Side-chain swaps in a nanobody against a head-tail adaptor protein

Target, head-tail adaptor protein from Nostoc linckia (possibly one domain of it): MGEPFTFQPVNGQAGSKYGIFRDAYTGVDTDGVSIATVEPTIGVRLSDFSQAPRRMDICIIRGVTYRVLRSEPDGDGGSMLYLEKTGVS

Starting binder, a nanobody of 116 residues: QVQLQESGGGLVQPGGSLRLSCAASGDVSSIIFMGWYRQSPGKQRELVATIFSDGSTNHVYSVKGRFTISRENAKNAWYLQMNSLKPEDTGVYYCHAFLTDYTHSWGQGTQVTVSS

Here is the predicted structure of the unmutated complex.
Amino acid sequence: MGEPFTFQPVNGQAGSKYGIFRDAYTGVDTDGVSIATVEPTIGVRLSDFSQAPRRMDICIIRGVTYRVLRSEPDGDGGSMLYLEKTGVS
Amino acid sequence: QVQLQESGGGLVQPGGSLRLSCAASGDVSSIIFMGWYRQSPGKQRELVATIFSDGSTNHVYSVKGRFTISRENAKNAWYLQMNSLKPEDTGVYYCHAFLTDYTHSWGQGTQVTVSS
């Protein structure tokens, strides 16, 4: 269901993790002008981490480096990590 | 700022070996991790391997067991040992650094050609 990625916390060792990645999406109107952007996300199980992922931790997914903007726990052992590509304006 | 310079590319027959080198200069203490990427003709640049500050490494499946990323701390140098090369490994190989300000630094690339 999910895919492997590399997780590098701000203060800890990097490790291989598993998650359900949903890439960024930009909608366009009938004129082809961008009208909305959906942030990339990765859904994870918190038990796979020694400490819950948090803002500024790094995910390397499909060779692309993202920083964690925020984490939204689902209350059932999972969390949705909201991501931003690094080094992209 | 960090400057990266690759070397060691070339033409090699299938089954052969090459060792790529990457020299870093500038604010090298700002490097969180280093990696090698490659770009084949007509394709996007793709990750090959990553080495982290604690020495741990990760290699993509297609090169695991054949390529090894390593670091020589005393020289601010990183290497990619490429063994059992295949034609599909042909491409431009880029040294990469991810920095504490969350930006990227790239080398200019070195050509690797594997031809039968």

The site spans strands and loops of the target. Its strand residues Ile58, Ile60 and Thr65 offer a largely nonpolar surface to the binder's CDR1 and CDR3, while the binder's CDR2 lies by target Thr6 and the loop holding Gln13 and Ala14. Binder framework residues meet target Gly63.

All structures here are modeled, so every effect on binding is a prediction, not a measurement. Numbering runs sequentially along each chain, without an antibody scheme. Each variant is built on the baseline, the best design up to that point, and compared with it.

1. Problem: Weaker or stronger: the binder with S56L? Solution: Weaker, by prediction. The binder's Ser56, in CDR2, only grazes target Ala14. Leucine offers more nonpolar surface, but the variant has no reliable modeled placement, and so light an original contact does not explain the loss. The starting design remains the baseline.

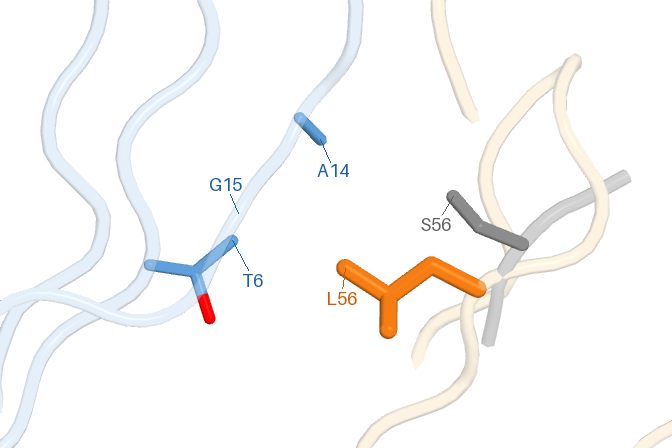
S56L near target Thr6, Ala14 and Gly15, with the old side chain gray, the new one orange and target residues blue. Each close-up shows one of several predicted models, with close polar atoms joined by dashes; the text counts only contacts that most of the models share.

2. Problem: Does F52W damage the interface? Solution: Yes, predicted binding suffers badly. The binder's Phe52, in CDR2, rests against target Thr6, Ala14 and Ile60, bridging strand and loop. With tryptophan the complex is no longer modeled with confidence. The larger double ring may not fit a space that suits a phenyl ring, and Phe52 stays.

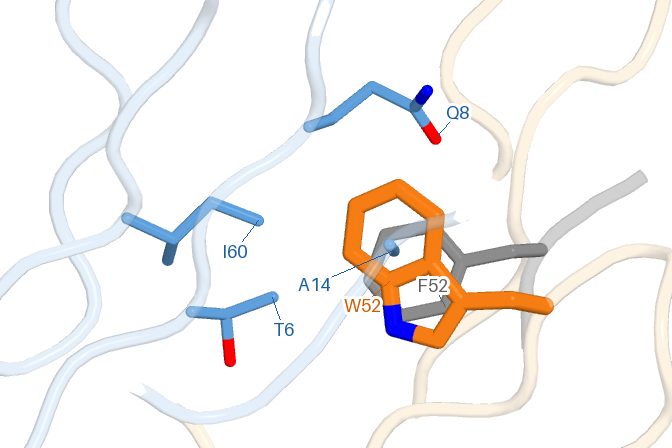
F52W with target Thr6, Gln8, Ala14 and Ile60.

3. Problem: Does I32R weaken binding? Solution: Yes, the prediction falls sharply. The binder's Ile32, in CDR1, just brushes target Gln8, and the arginine variant finds no dependable arrangement. That faint contact hardly accounts for the drop, though a long, charged side chain might crowd the interface or unsettle the loop. The swap is dropped.

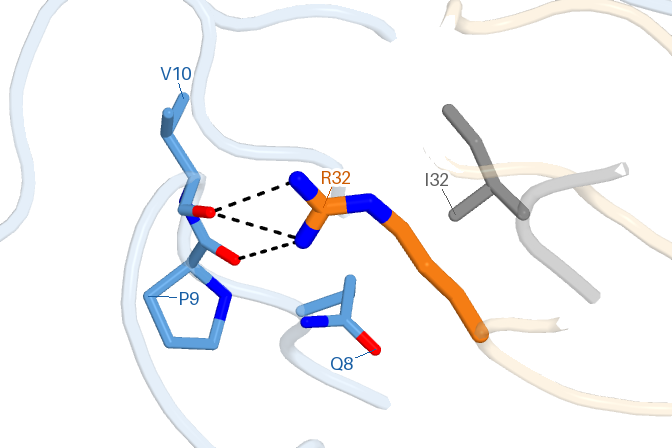
I32R with target Gln8, Pro9 and Val10.

4. Problem: Does D54S/H104N reduce affinity for the target? Solution: Yes, it greatly reduces predicted affinity. The binder's Asp54, in CDR2, skims target Gln13 and Ala14, while its His104, in CDR3, lies against target Thr65 and hydrogen-bonds to Thr86. The variant's placement is uncertain. Histidine has more contact to lose, but the paired swaps cannot be judged separately, and neither is kept.

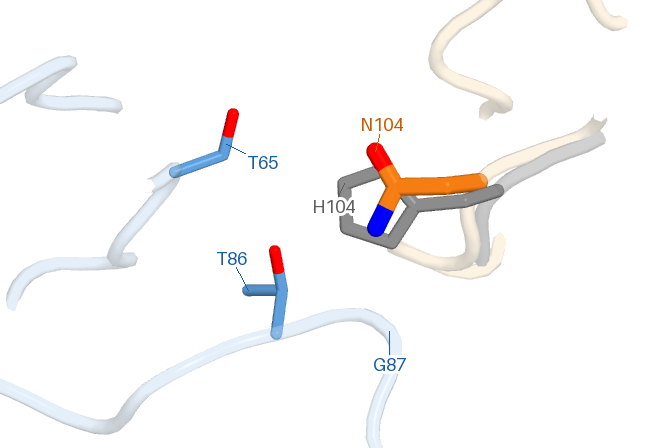
The H104N swap with target Thr65, Thr86 and Gly87.

5. Problem: Is the binder improved by F52S? Solution: It appears not; predicted binding is far worse. Serine is too short to replace the binder's ring against target Thr6, Ala14 and Ile60, and no convincing complex emerges. Since both a larger and a smaller residue fare poorly, the position seems to need a close match in shape.

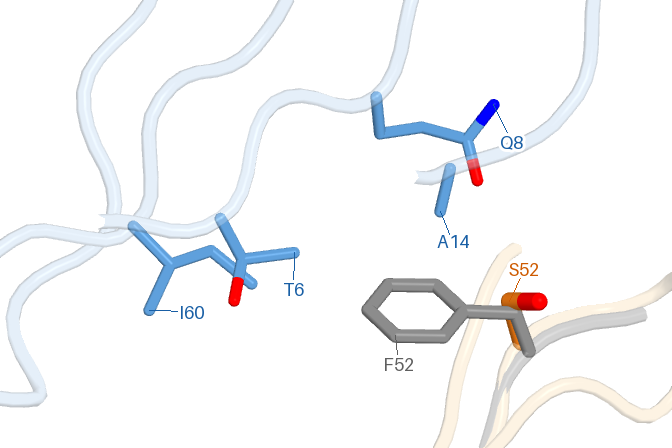
F52S, overlaid on the baseline pose, with target Thr6, Gln8, Ala14 and Ile60.

6. Problem: Does F33L leave the target bound more firmly than the baseline does? Solution: No, much less firmly in the model. The binder's Phe33, in CDR1, sits on target Ile60. Leucine is also hydrophobic, yet the variant lacks a trustworthy pose. A broad, flat ring probably covers the isoleucine in a way that a smaller, branched chain cannot, so Phe33 stays.

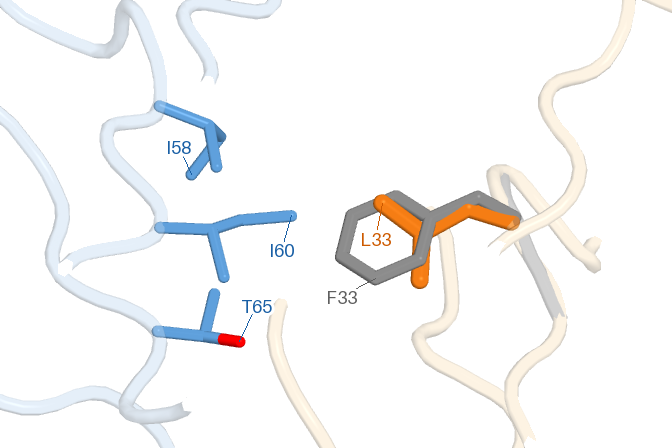
F33L, overlaid on the baseline pose, with target Ile58, Ile60 and Thr65.

7. Problem: Weaker or stronger: the binder with F98I/Y102F? Solution: Much weaker, as computed. In the binder's CDR3, Phe98 covers target Ile58, Thr65 and Thr86. Binder Tyr102 lies against target Met56, Ile58 and Arg67, hydrogen-bonds to the Met56 backbone, and makes a backbone-to-backbone bond with Gly87. The swaps remove a ring and a hydroxyl, and the pose becomes unreliable. Either could be responsible, and both are discarded.

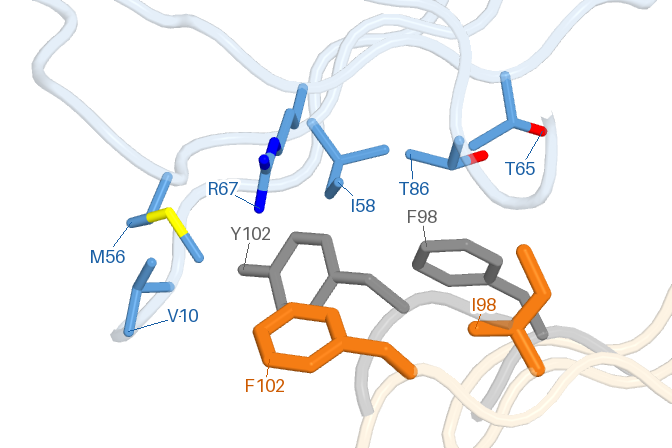
F98I/Y102F, overlaid on the baseline pose, with target Val10, Met56, Ile58, Thr65, Arg67 and Thr86.

8. Problem: Does D54Q damage the interface? Solution: No, it is predicted to benefit binding. Where the binder's Asp54 only skims target Gln13 and Ala14, Gln54 settles against Gln13. Its longer, uncharged side chain plausibly reaches this polar loop more easily. The gain comes even though binder Tyr102 loses its backbone bond to target Gly87, and this variant becomes the baseline.

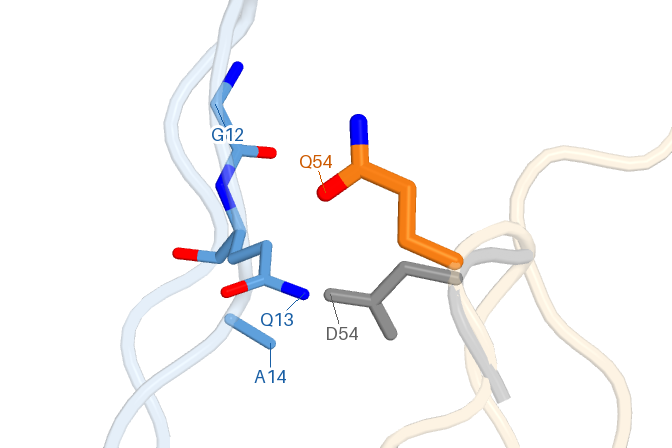
D54Q with target Gly12, Gln13 and Ala14.

9. Problem: Does M34I/N58Q weaken binding? Solution: No, it strengthens predicted binding. Binder position 34, in CDR1, has no steady target contact as either methionine or isoleucine. In CDR2, the binder's Asn58 hydrogen-bonds to target Thr6, whereas Gln58 leans against it instead. The benefit might come from that packing or from a better-supported CDR1, but the contacts do not settle it. Both swaps enter the baseline.

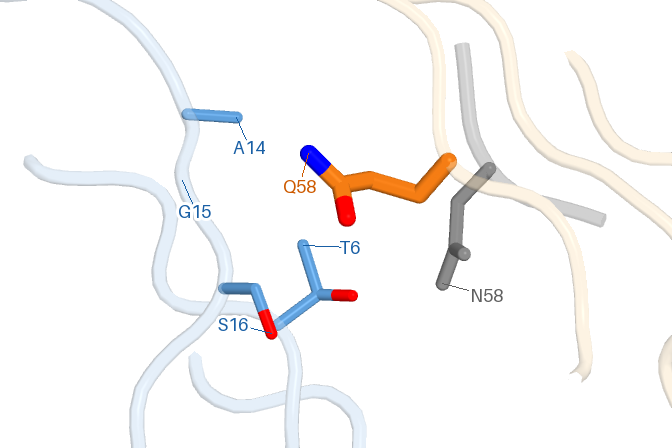
The N58Q swap with target Thr6, Ala14, Gly15 and Ser16.

10. Problem: Does S56K/F98Y reduce affinity for the target? Solution: Yes, computed affinity drops steeply. Lysine brings a charge to where the binder's Ser56 grazes target Ala14. Tyrosine adds a hydroxyl to the binder ring covering target Ile58, Thr65 and Thr86, where it may lack room or a partner. With no dependable pose and two simultaneous swaps, the cause stays open. Neither carries forward.

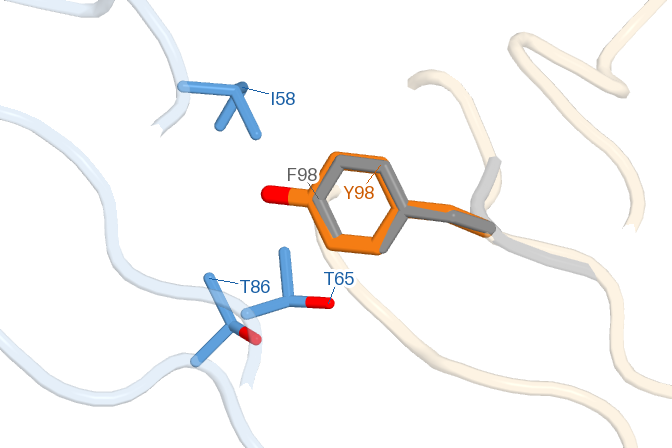
The F98Y swap, overlaid on the baseline pose, with target Ile58, Thr65 and Thr86.

11. Problem: Is the binder improved by F33Y? Solution: It appears not; modeled binding worsens greatly. Tyrosine keeps the ring that the binder's Phe33 lays on target Ile60, yet the complex cannot be placed confidently. The added hydroxyl may clash or be buried without a hydrogen bond. Together with the leucine result, this suggests a snug, nonpolar space, and Phe33 remains.

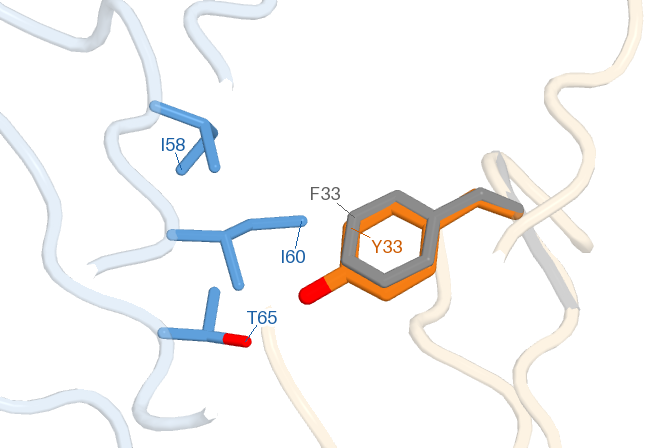
F33Y, overlaid on the baseline pose, with target Ile58, Ile60 and Thr65.

12. Problem: Does Y102R leave the target bound more firmly than the baseline does? Solution: No, far less firmly by prediction. The binder's Tyr102 combines packing against target Met56, Ile58 and Arg67 with a hydrogen bond to the Met56 backbone. The arginine variant has no clear binding arrangement. It gives up the aromatic ring and may also be repelled by target Arg67, so tyrosine is retained.

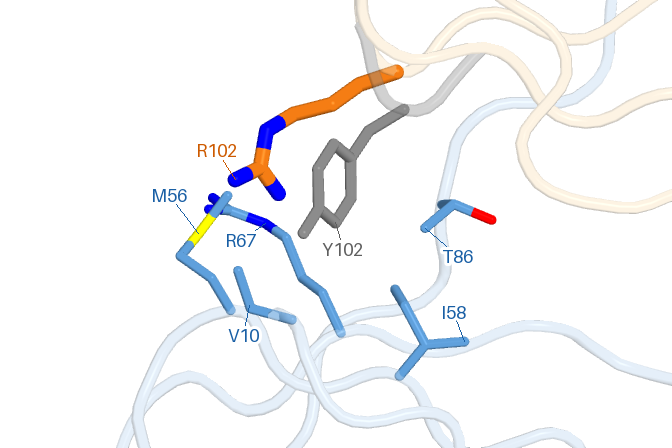
Y102R, overlaid on the baseline pose, with target Val10, Met56, Ile58, Arg67 and Thr86.

13. Problem: Weaker or stronger: the binder with S56W? Solution: Stronger, by prediction. The binder's Ser56 hardly reaches target Ala14, but Trp56 spreads across target Thr6, Ala14, Gly15 and Ser16. These small residues likely leave a shallow surface that suits a wide, flat ring. Leucine hurt here on an earlier baseline, so hydrophobicity alone seems insufficient. This variant is the new baseline.

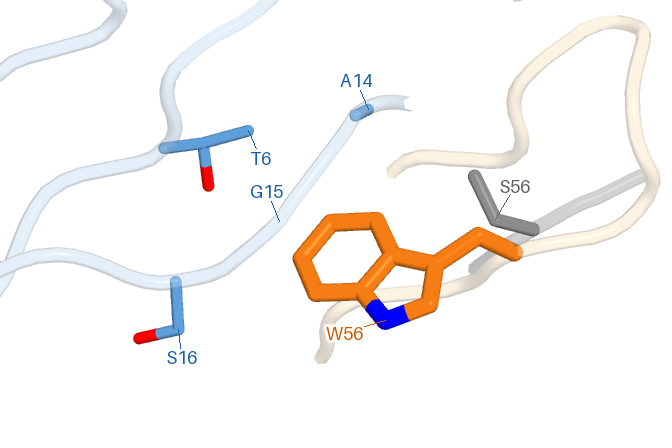
S56W with target Thr6, Ala14, Gly15 and Ser16.

14. Problem: Does H104Q damage the interface? Solution: Yes, predicted binding suffers heavily. In this baseline, the binder's His104 rests on target Thr65 and Gly87 and hydrogen-bonds to both the side chain and backbone of Thr86. Glutamine can also form hydrogen bonds, but yields no credible pose. Histidine's rigid ring probably aligns polar atoms and packs in a way an amide does not, and it stays.

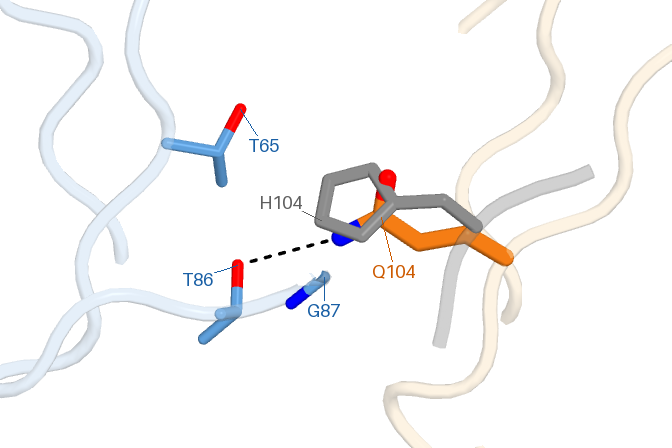
H104Q with target Thr65, Thr86 and Gly87.

15. Problem: Does Q54D weaken binding? Solution: Yes, in the model it does. The binder's Gln54 now hydrogen-bonds to the backbone of target Gly12 as well as lying against Gln13. Aspartate, shorter and unable to donate that bond, merely brushes target Gln13 and Ala14. Binder Ile32 also loses its packing on target Gln8. The reversal supports the earlier gain from glutamine, which is kept.

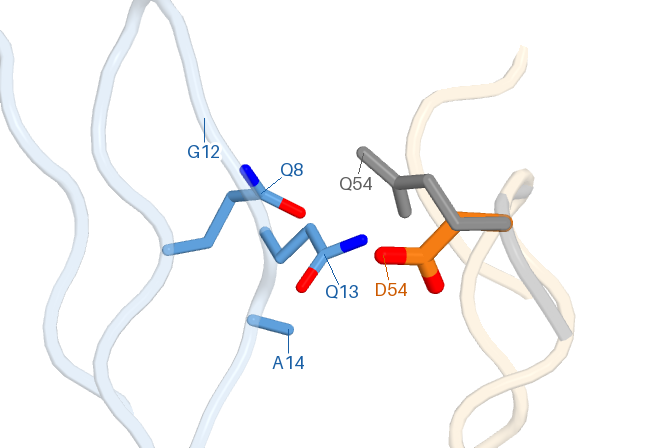
Q54D with target Gln8, Gly12, Gln13 and Ala14.

16. Problem: Does F33M/Y102N reduce affinity for the target? Solution: Yes, expected affinity is far lower. The binder loses the Phe33 ring on target Ile60 and the Tyr102 ring on target Met56, Ile58 and Arg67, and its placement becomes doubtful. Flexible methionine and short asparagine are probably poor substitutes, though their separate effects are unknown. The baseline is unchanged.

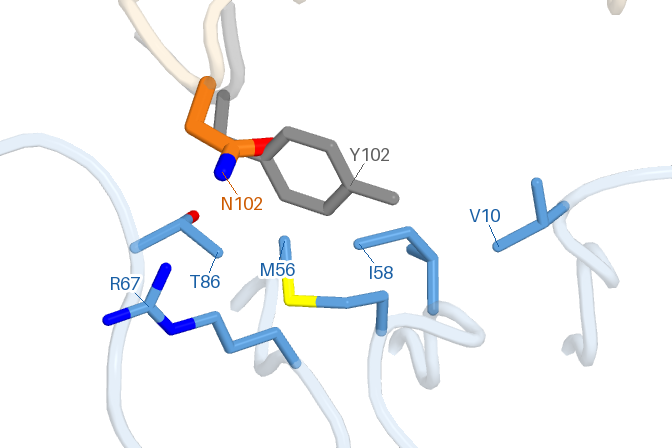
The Y102N swap, overlaid on the baseline pose, with target Val10, Met56, Ile58, Arg67 and Thr86.

17. Problem: Is the binder improved by F98V? Solution: It appears not; computed binding is much worse. This swap tests the binder's Phe98 on its own. Valine is nonpolar but probably too short to span target Ile58, Thr65 and Thr86 as the ring does, and the model settles on no reliable complex. Phe98 remains.

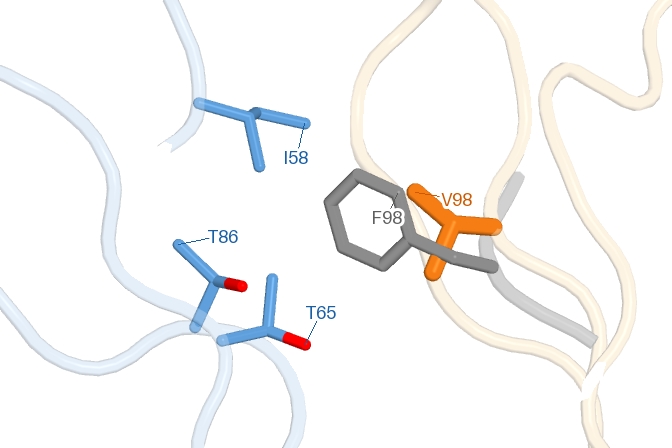
F98V with target Ile58, Thr65 and Thr86.

18. Problem: Does F52D leave the target bound more firmly than the baseline does? Solution: No, it is predicted to bind much less firmly. The binder's Phe52 now touches target Gln8 as well as Thr6, Ala14 and Ile60. Aspartate removes the ring and brings a charge toward a partly nonpolar surface, leaving the pose uncertain. Like tryptophan and serine, it seems unable to reproduce phenylalanine's fit, and it is dropped.

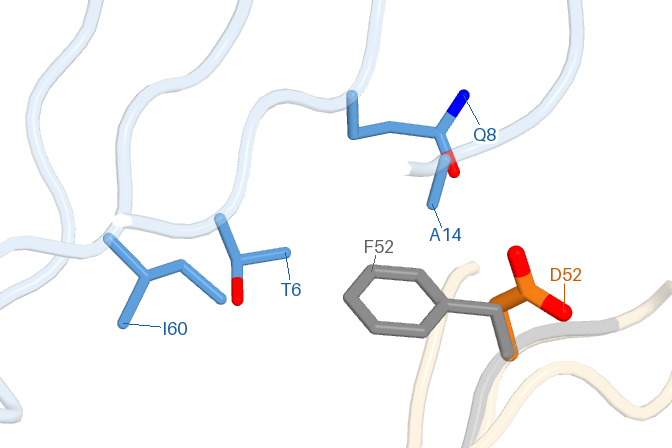
F52D, overlaid on the baseline pose, with target Thr6, Gln8, Ala14 and Ile60.

19. Problem: Weaker or stronger: the binder with F98L? Solution: Far weaker, as modeled. Leucine comes closer than valine to the size of the binder's Phe98, but it too gives no dependable pose. The surface formed by target Ile58, Thr65 and Thr86 seems to favor phenylalanine's flat shape as well as its nonpolar character. The baseline stands.

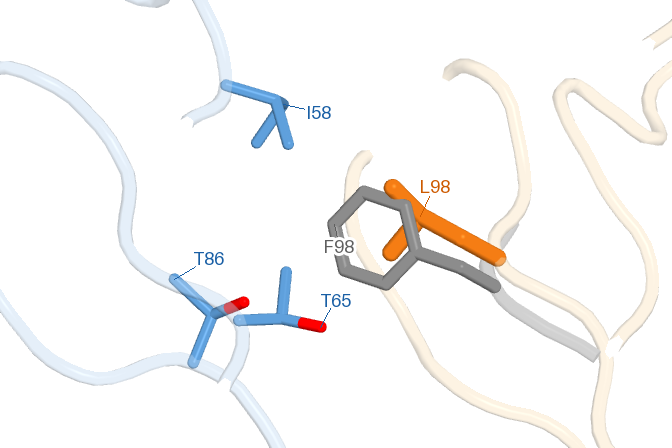
F98L with target Ile58, Thr65 and Thr86.

The best design overall comes from variant 13 and carries M34I/D54Q/S56W/N58Q. Its predicted binding is far better than that of the starting binder, although the modeled interface is only moderately confident.

Final binder: QVQLQESGGGLVQPGGSLRLSCAASGDVSSIIFIGWYRQSPGKQRELVATIFSQGWTQHVYSVKGRFTISRENAKNAWYLQMNSLKPEDTGVYYCHAFLTDYTHSWGQGTQVTVSS

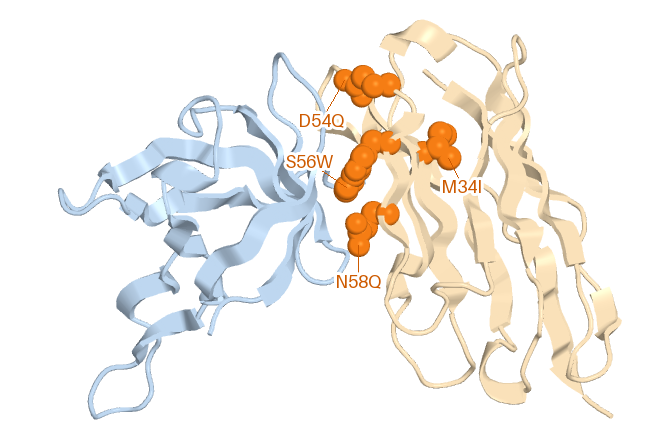
The final complex, with the target pale blue, the binder pale orange and side chains that differ from the start shown as orange spheres.

The predictions favor an aromatic core on the binder: Phe33 on target Ile60, Phe52 among target Thr6, Gln8, Ala14 and Ile60, and Phe98 over target Ile58, Thr65 and Thr86. Beside it they favor rings that also hydrogen-bond, with binder Tyr102 at target Met56 and binder His104 at target Thr86. The binder's framework Tyr37 and Leu47 meet target Gly63 but are untested.

The clearest predicted gains lie in the binder's CDR2. Position 54 favors glutamine, long enough to reach target Gly12 and Gln13, and position 56 favors tryptophan, broad enough to cover target Thr6 and Ala14 through Ser16. Binder Ile34 and Gln58 are supported only as a pair, and neither makes a steady target contact in the final model.

The predictions argue against replacing the binder's core rings, even with near relatives such as tyrosine at 33, tryptophan at 52 or leucine at 98. They also disfavor arginine at binder positions 32 and 102, aspartate at 52 and 54, leucine at 56 and glutamine at 104.